The target is an RTX toxin-activating lysine-acyltransferase from Burkholderiales, possibly just one domain of it.

Target sequence: MHTTHHLQAPQLTGQANRIGEAFGAAVWLWMQVPRHRQLSIKNLEKRLLEPIRQGQYVLVCTGKHNQQRDPVALLLYACLNAQAESRFIKDPSTPLAPADWRSGDRLWLIDWVSPFGQSLQLRHRMLELFARQTARSLRRRPEWSSSRVKTWLGDTCSGDAAKAWWAERPILSGPRSTPSLPCASPWAATVPAELLHHGMHGSTFA

Starting minibinder: MDDDFDPSDPEEAYRRALRLLREAAANSPDPALRERAQRLLDYLQPGLRVYLDADGEFEVDQPIREPPQ

Backbone model:
């Protein structure tokens, strides 16, 4: 059996899924996890369809050589400005506005599902895909007094480059964030047409 | 107190993070983990915390300060 992971990432590879196909696969994956299963169809417009329309996703499929490919994981990611980042940290249960998804250069992993396992292998594929990038994600646990922001380094993003990058992009103060952290272990992601390589040197495209 | 990061803990947390990452960078049988641990050592600074996640990979995070009222 020759099983491989095939990545569909419109903003990274230039390969665009038909929106209906990507949305159908994404809904299929989200139905497999409890935190998404109770959502109504109306909730999916801003939470799932909007990032798919903007190409702010990585869909992972697997299958045998030259055969049907099954969806196995989905990453939603955003490139936030400071204000959108602050709003997301304060209230991650509110969907990002359409303008937020590509509002700036702070790479955020918004949601990750891999309901059929292989999370470590898939994490490594994401770190390889976005090798020169660094990203943030939101973490919350019941024992913590507040949310935490996890930092992700792509396979070739140096620790020094990431340190310099985020030093210029501090998290701004704001209202206390909500406790919900639905993302599993997401990886770095990027908007390829807008970002330079070499560990996020802080060049701005906006 | 309900957390373990009292004033003496930030330096202790930092020393423990250094020890953990240095051990992994030197001794892990997985070369990819050695490389990632080294990159995290280069990223590490006081105020960050390090721990293993559910997949056996290192996580680095920072607490979010309470916003002003």

None of these binders has been made or tested; all structures and binding effects are predictions.

Q: What does the binder mutation I64→E do?

A: It is computed to be strongly unfavorable, and the starting design remains the parent. I64 lies in a binder loop, resting against the target's I89, S147, V149 and I171. The mutant has no reliable pose, probably because this largely nonpolar patch cannot accommodate a charged carboxylate.

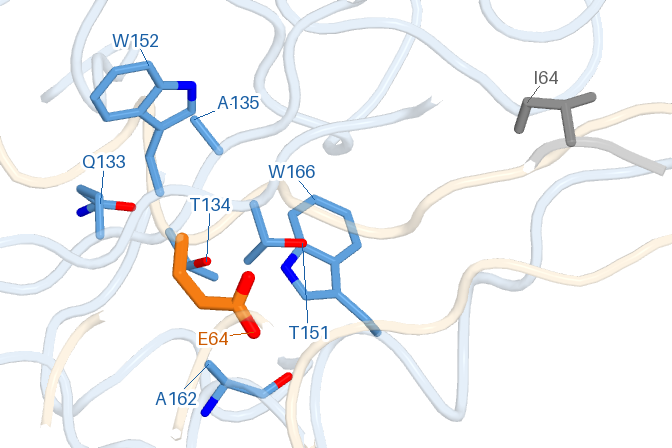
I64→E laid onto the parent's pose near target T151, W152 and W166, with the old side chain gray, the new one orange and target residues blue. Throughout, dashed lines are the polar contacts of just the one model drawn; the text goes by what most predictions agree on, which may be fewer bonds.

Q: How does E57→Q fare, in the binder's second strand?

A: It ranks higher and becomes the parent. E57 touches the target's L120 and R123 and hydrogen-bonds to its H124. Q57 keeps the packing but not the hydrogen bond, and the binder shifts. A neutral amide may sit more comfortably beside leucine, though the contacts offer no clear reason for the gain.

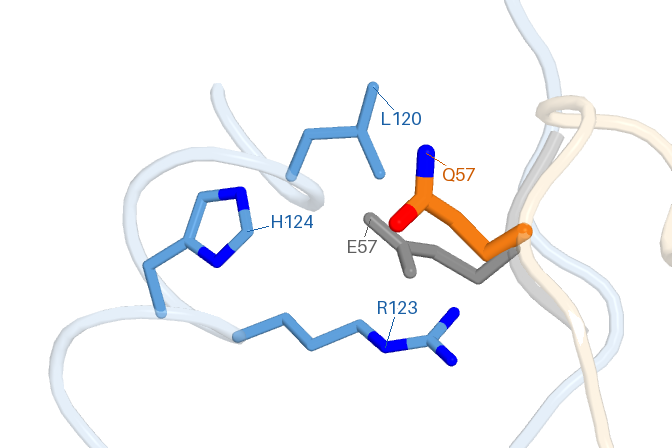
E57→Q with target L120, R123 and H124.

Q: What about Y51→F, in the first strand?

A: This is predicted to stabilize the complex and is carried forward. Y51 only grazes the target's R148, whereas F51 lies against its R139. The binder's D61 gains a salt bridge to R139, while its E59 loses those to R139 and K150. The new packing and rearranged charge pairs may together account for the benefit.

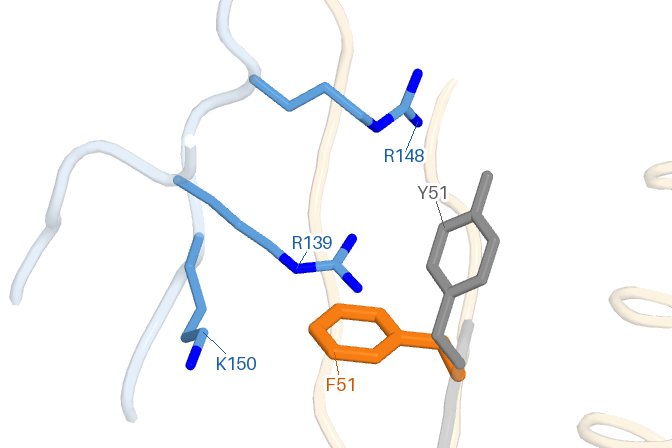
Y51→F with target R139, R148 and K150.

Q: What happens with I64→V?

A: It is predicted to be harmless but no help, so I64 stays. In a shifted pose, valine still meets the target's I89 and S147 and adds a backbone hydrogen bond to S147, but loses touch with V149 and L172. The patch seems to tolerate a smaller side chain that is still nonpolar.

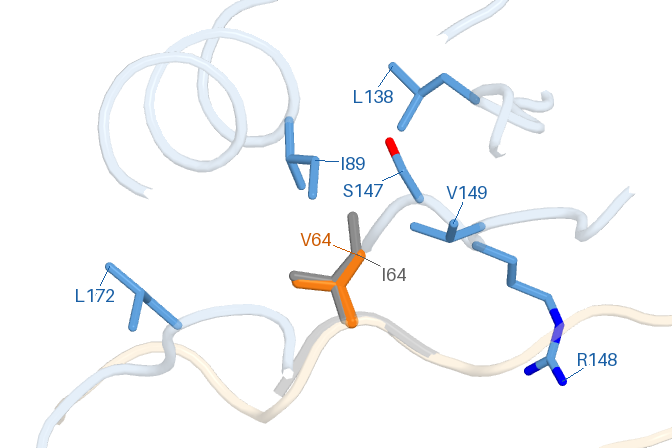
I64→V with target I89, S147, V149 and L172.

Q: How do Y14→R, Y43→F and E59→G perform together?

A: The mutant is superior by the score, and all three mutations pass into the parent. Position 14, in the binder's first helix, has no lasting target contact before or after. In the second helix, F43 loses tyrosine's hydrogen bond to target T151 but stays nestled among T151, G159, A162, K163 and W166.

In the second strand, G59 gives up glutamate's salt bridge to target R123 and most of its contact with target K150, which the binder's F51 now reaches. Removing the side chain may make room for that ring, but this mutant cannot assign credit.

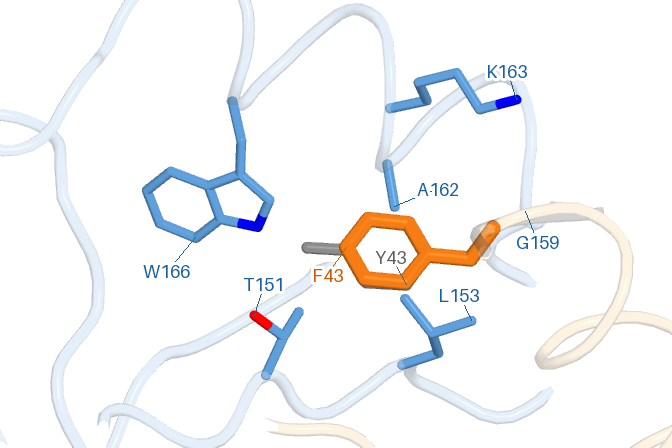
Y43→F with target T151, G159, A162, K163 and W166.

Q: What does the reversal F43→Y do alone?

A: It ranks level with the parent, which keeps F43. The hydrogen bond to target T151 returns and the ring's neighbors are unchanged, so the hydroxyl appears optional. The preceding gain therefore more likely comes from E59→G, Y14→R or both.

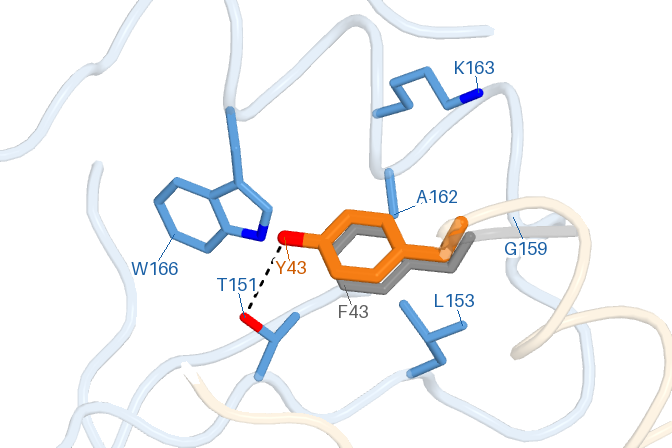
F43→Y with target T151, G159, A162, K163 and W166.

Q: How does F51→L compare?

A: It is predicted to be very harmful and is dropped. F51 lies against the target's R139 and K150, and with leucine no dependable pose emerges. A flat aromatic ring may suit these long, positively charged side chains in a way that a branched aliphatic group cannot.

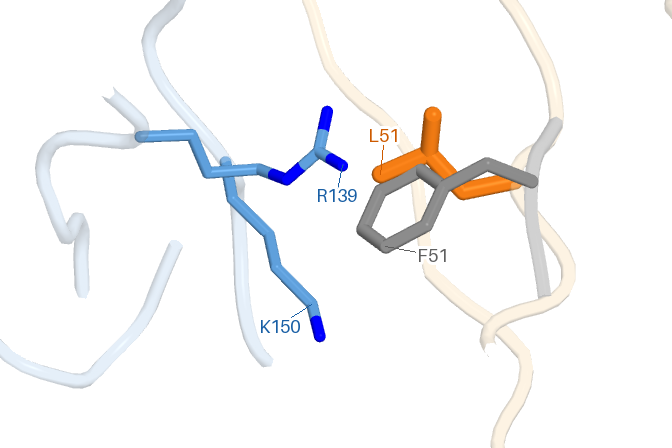
F51→L with target R139 and K150.

Q: What is the effect of D2→E?

A: It is computed to be neutral, and D2 stays. Neither acid makes steady contact with the target from this loop at the binder's N-terminus, so the extra length has little to act on.

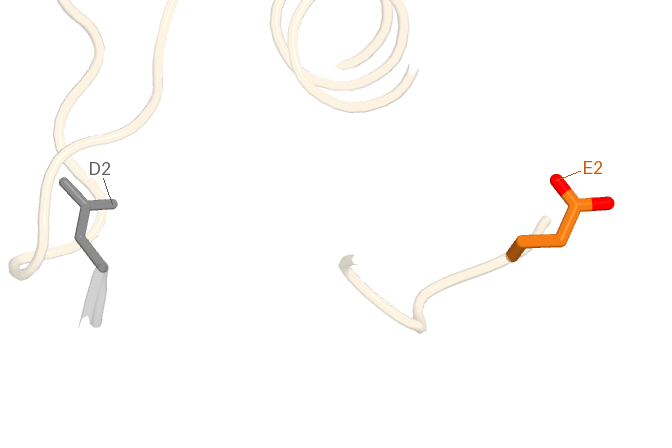
D2→E, with no target residue close enough to draw.

Q: And R65→Q, in the binder's C-terminal loop?

A: The ranking hardly moves, so the parent stands. R65 just brushes the target's S173, while Q65 has no persistent partner in a shifted pose. The positive charge seems to contribute little.

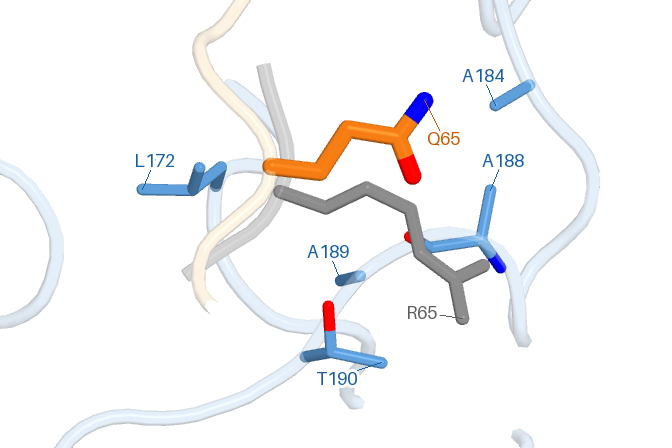
R65→Q, with the old binder laid onto the new pose, near target L172, A188 and A189.

Q: What comes of F51→Y?

A: It ties with the parent, and F51 is retained. Tyrosine preserves the packing on target R139 and K150 and adds a hydrogen bond to R139. The pose shifts, bringing the binder's D42 near the like-charged target D160, which may offset that bond. Either ring serves in this background, so phenylalanine's earlier advantage seems to depend on its surroundings.

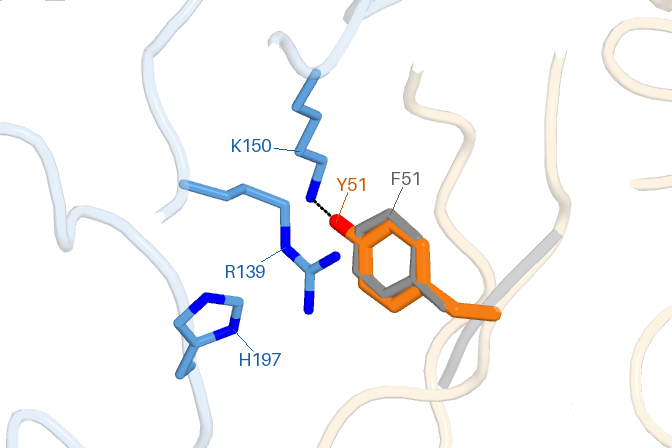
F51→Y with target R139, K150 and H197.

Q: What do D42→N, D61→N and I64→K do in combination?

A: They are predicted to destabilize the complex severely, and none is kept. In the parent, D42 of the second helix touches target G159, and its backbone hydrogen-bonds to target K163. D61 of the second strand forms salt bridges with target R139 and R148, and I64 covers the nonpolar patch.

The mutant finds no convincing pose. Neutralizing D61 and putting a charge at 64 are both plausible causes, but the mutations cannot be separated.

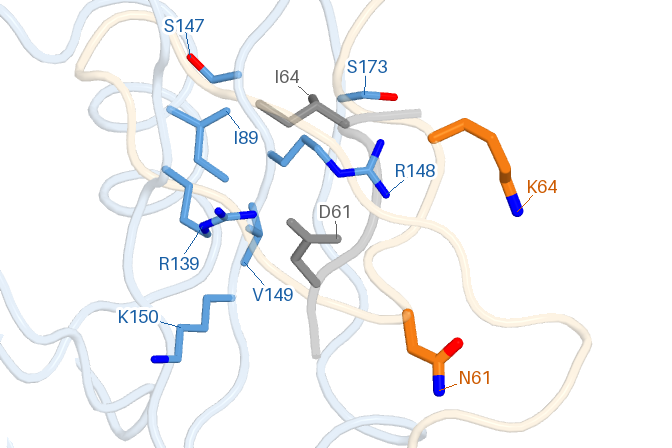
D61→N and I64→K laid onto the parent's pose, with target I89, R139, R148 and V149.

Q: How about L40→Y, P63→W and R65→Q?

A: This mutant ranks far lower and is set aside. L40, in the second helix, packs against target L153, which Y40 only skims. In the loop, W63 gains packing with target W144 and R148, while Q65 lightly touches target S145 and S146.

The binder shifts, losing D42's hydrogen bond to target K163 and F51's contact with target R139. Since R65→Q is neutral alone, suspicion falls on the bulky new rings, either of which might push the binder out of place.

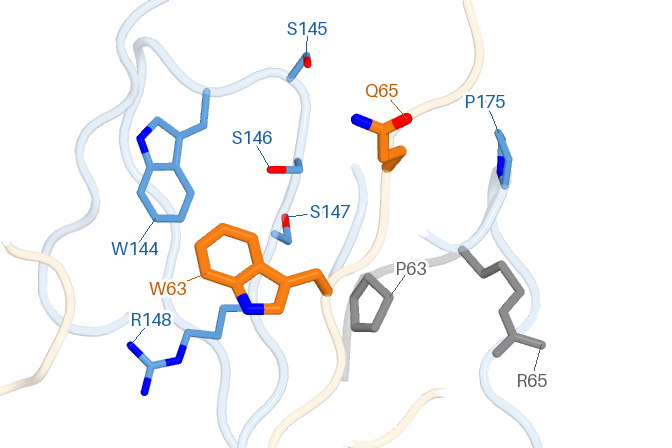
P63→W and R65→Q, with the old binder laid onto the new pose, near target W144, S145, S146 and R148.

Q: What follows from Q57→K, D61→R and E66→N?

A: The result is markedly inferior by the score, leaving the parent unchanged. Q57 rests on target L120, D61 pairs with target R139 and R148, and the loop residue E66 scarcely reaches target S173. The mutant cannot be placed reliably. Arginine at 61 would turn attraction into repulsion, a likely cause, although the other mutations may contribute.

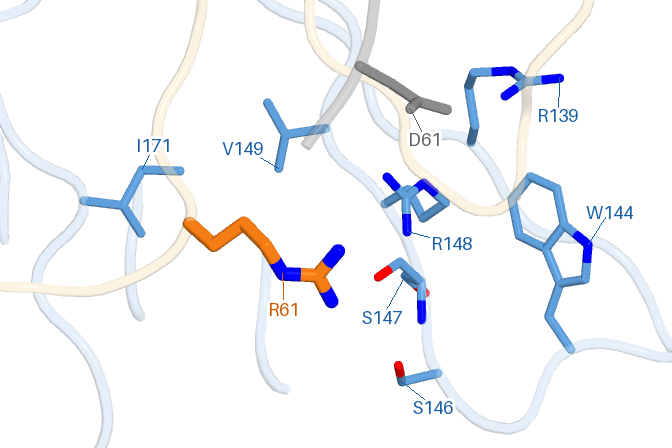
D61→R laid onto the parent's pose, with target R139, W144 and R148.

Q: What does D2→R do?

A: It is predicted to be harmless, with no gain, and is not adopted. Arginine stays clear of the target just as aspartate does, so even a charge reversal makes little difference here.

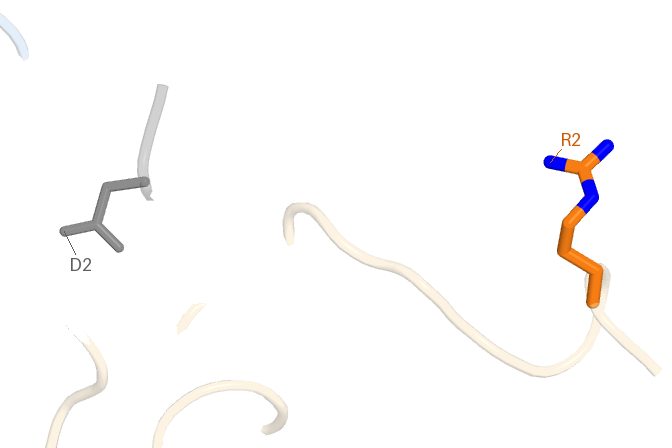
D2→R, with no target residue near enough to show.

Q: How does R39→K fare, in the second helix?

A: It ranks about equal, and R39 remains. Arginine hydrogen-bonds to the target backbone at D155 and C157, while lysine does so at G154 and D155. K39 also picks up contact with target L153 as the binder's L40 loses it. Either long, positive donor appears to suit this target loop.

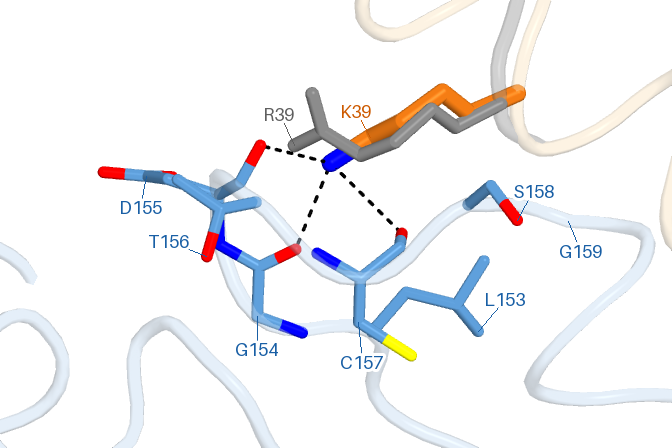
R39→K with target L153, G154, D155, C157 and S158.

Q: What about E35→R, in the same helix?

A: The computed effect is negligible, so E35 stays. Neither side chain holds a contact with the target. The binder's R39 gains a hydrogen bond to the backbone of target G154, without evident benefit.

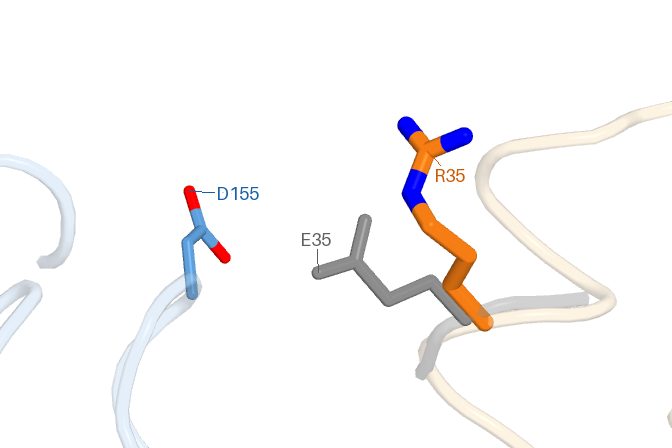
E35→R with target D155.

Q: What is the outcome of D42→Y?

A: It is computed to be highly unfavorable and is discarded. D42 sits against target G159 and hydrogen-bonds through its backbone to target K163. With tyrosine, no trustworthy pose is found. Glycine lets the binder's helix approach closely, perhaps leaving too little room for a large ring.

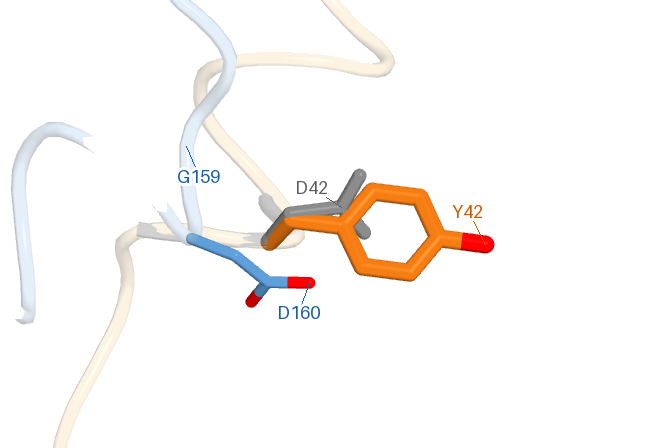
D42→Y laid onto the parent's pose, with target G159 and D160.

The best design carries Y14→R, Y43→F, Y51→F, E57→Q and E59→G. It ranks far higher than the start, and its interface is predicted with confidence.

Final sequence: MDDDFDPSDPEEARRRALRLLREAAANSPDPALRERAQRLLDFLQPGLRVFLDADGQFGVDQPIREPPQ

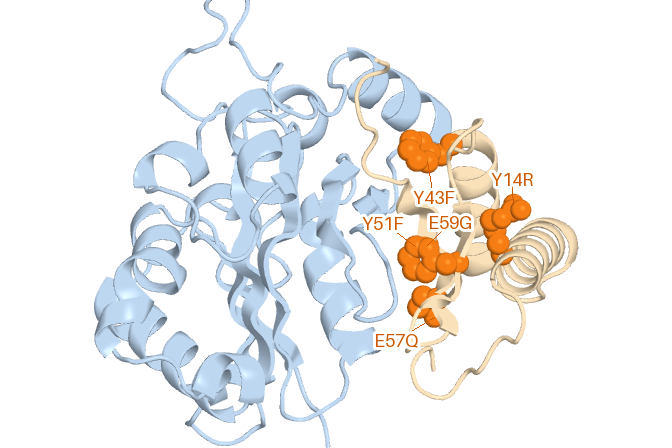
The final complex, with the target pale blue, the binder pale orange and side chains that differ from the start as orange spheres.

For this target, the predictions favor a binder whose second strand pairs, through the backbone of V60 and Q62, with the target's T151 and V149. Beside that pairing, they favor an aromatic ring at binder position 51 against target R139 and K150, and probably an acid at 61 facing target R139 and R148. Isoleucine or valine at 64 suits the patch around target I89. Glutamine is preferred to glutamate at 57, beside target L120, and glycine is accepted at 59. The binder's D53 keeps a salt bridge to target R123.

In the binder's second helix, the favored pattern is arginine or lysine at 39 for the target loop around D155, leucine at 40 against target L153, a compact residue at 42 over target G159, and phenylalanine or tyrosine at 43 beside target W166. Binder positions 2, 35 and 65 appear permissive.

The predictions argue against glutamate at 64, leucine at 51 and tyrosine at 42. Less certainly, because these appear only in combined mutants, they discourage lysine at 64, losing the negative charge at 61, and adding bulky rings at 40 and 63 together.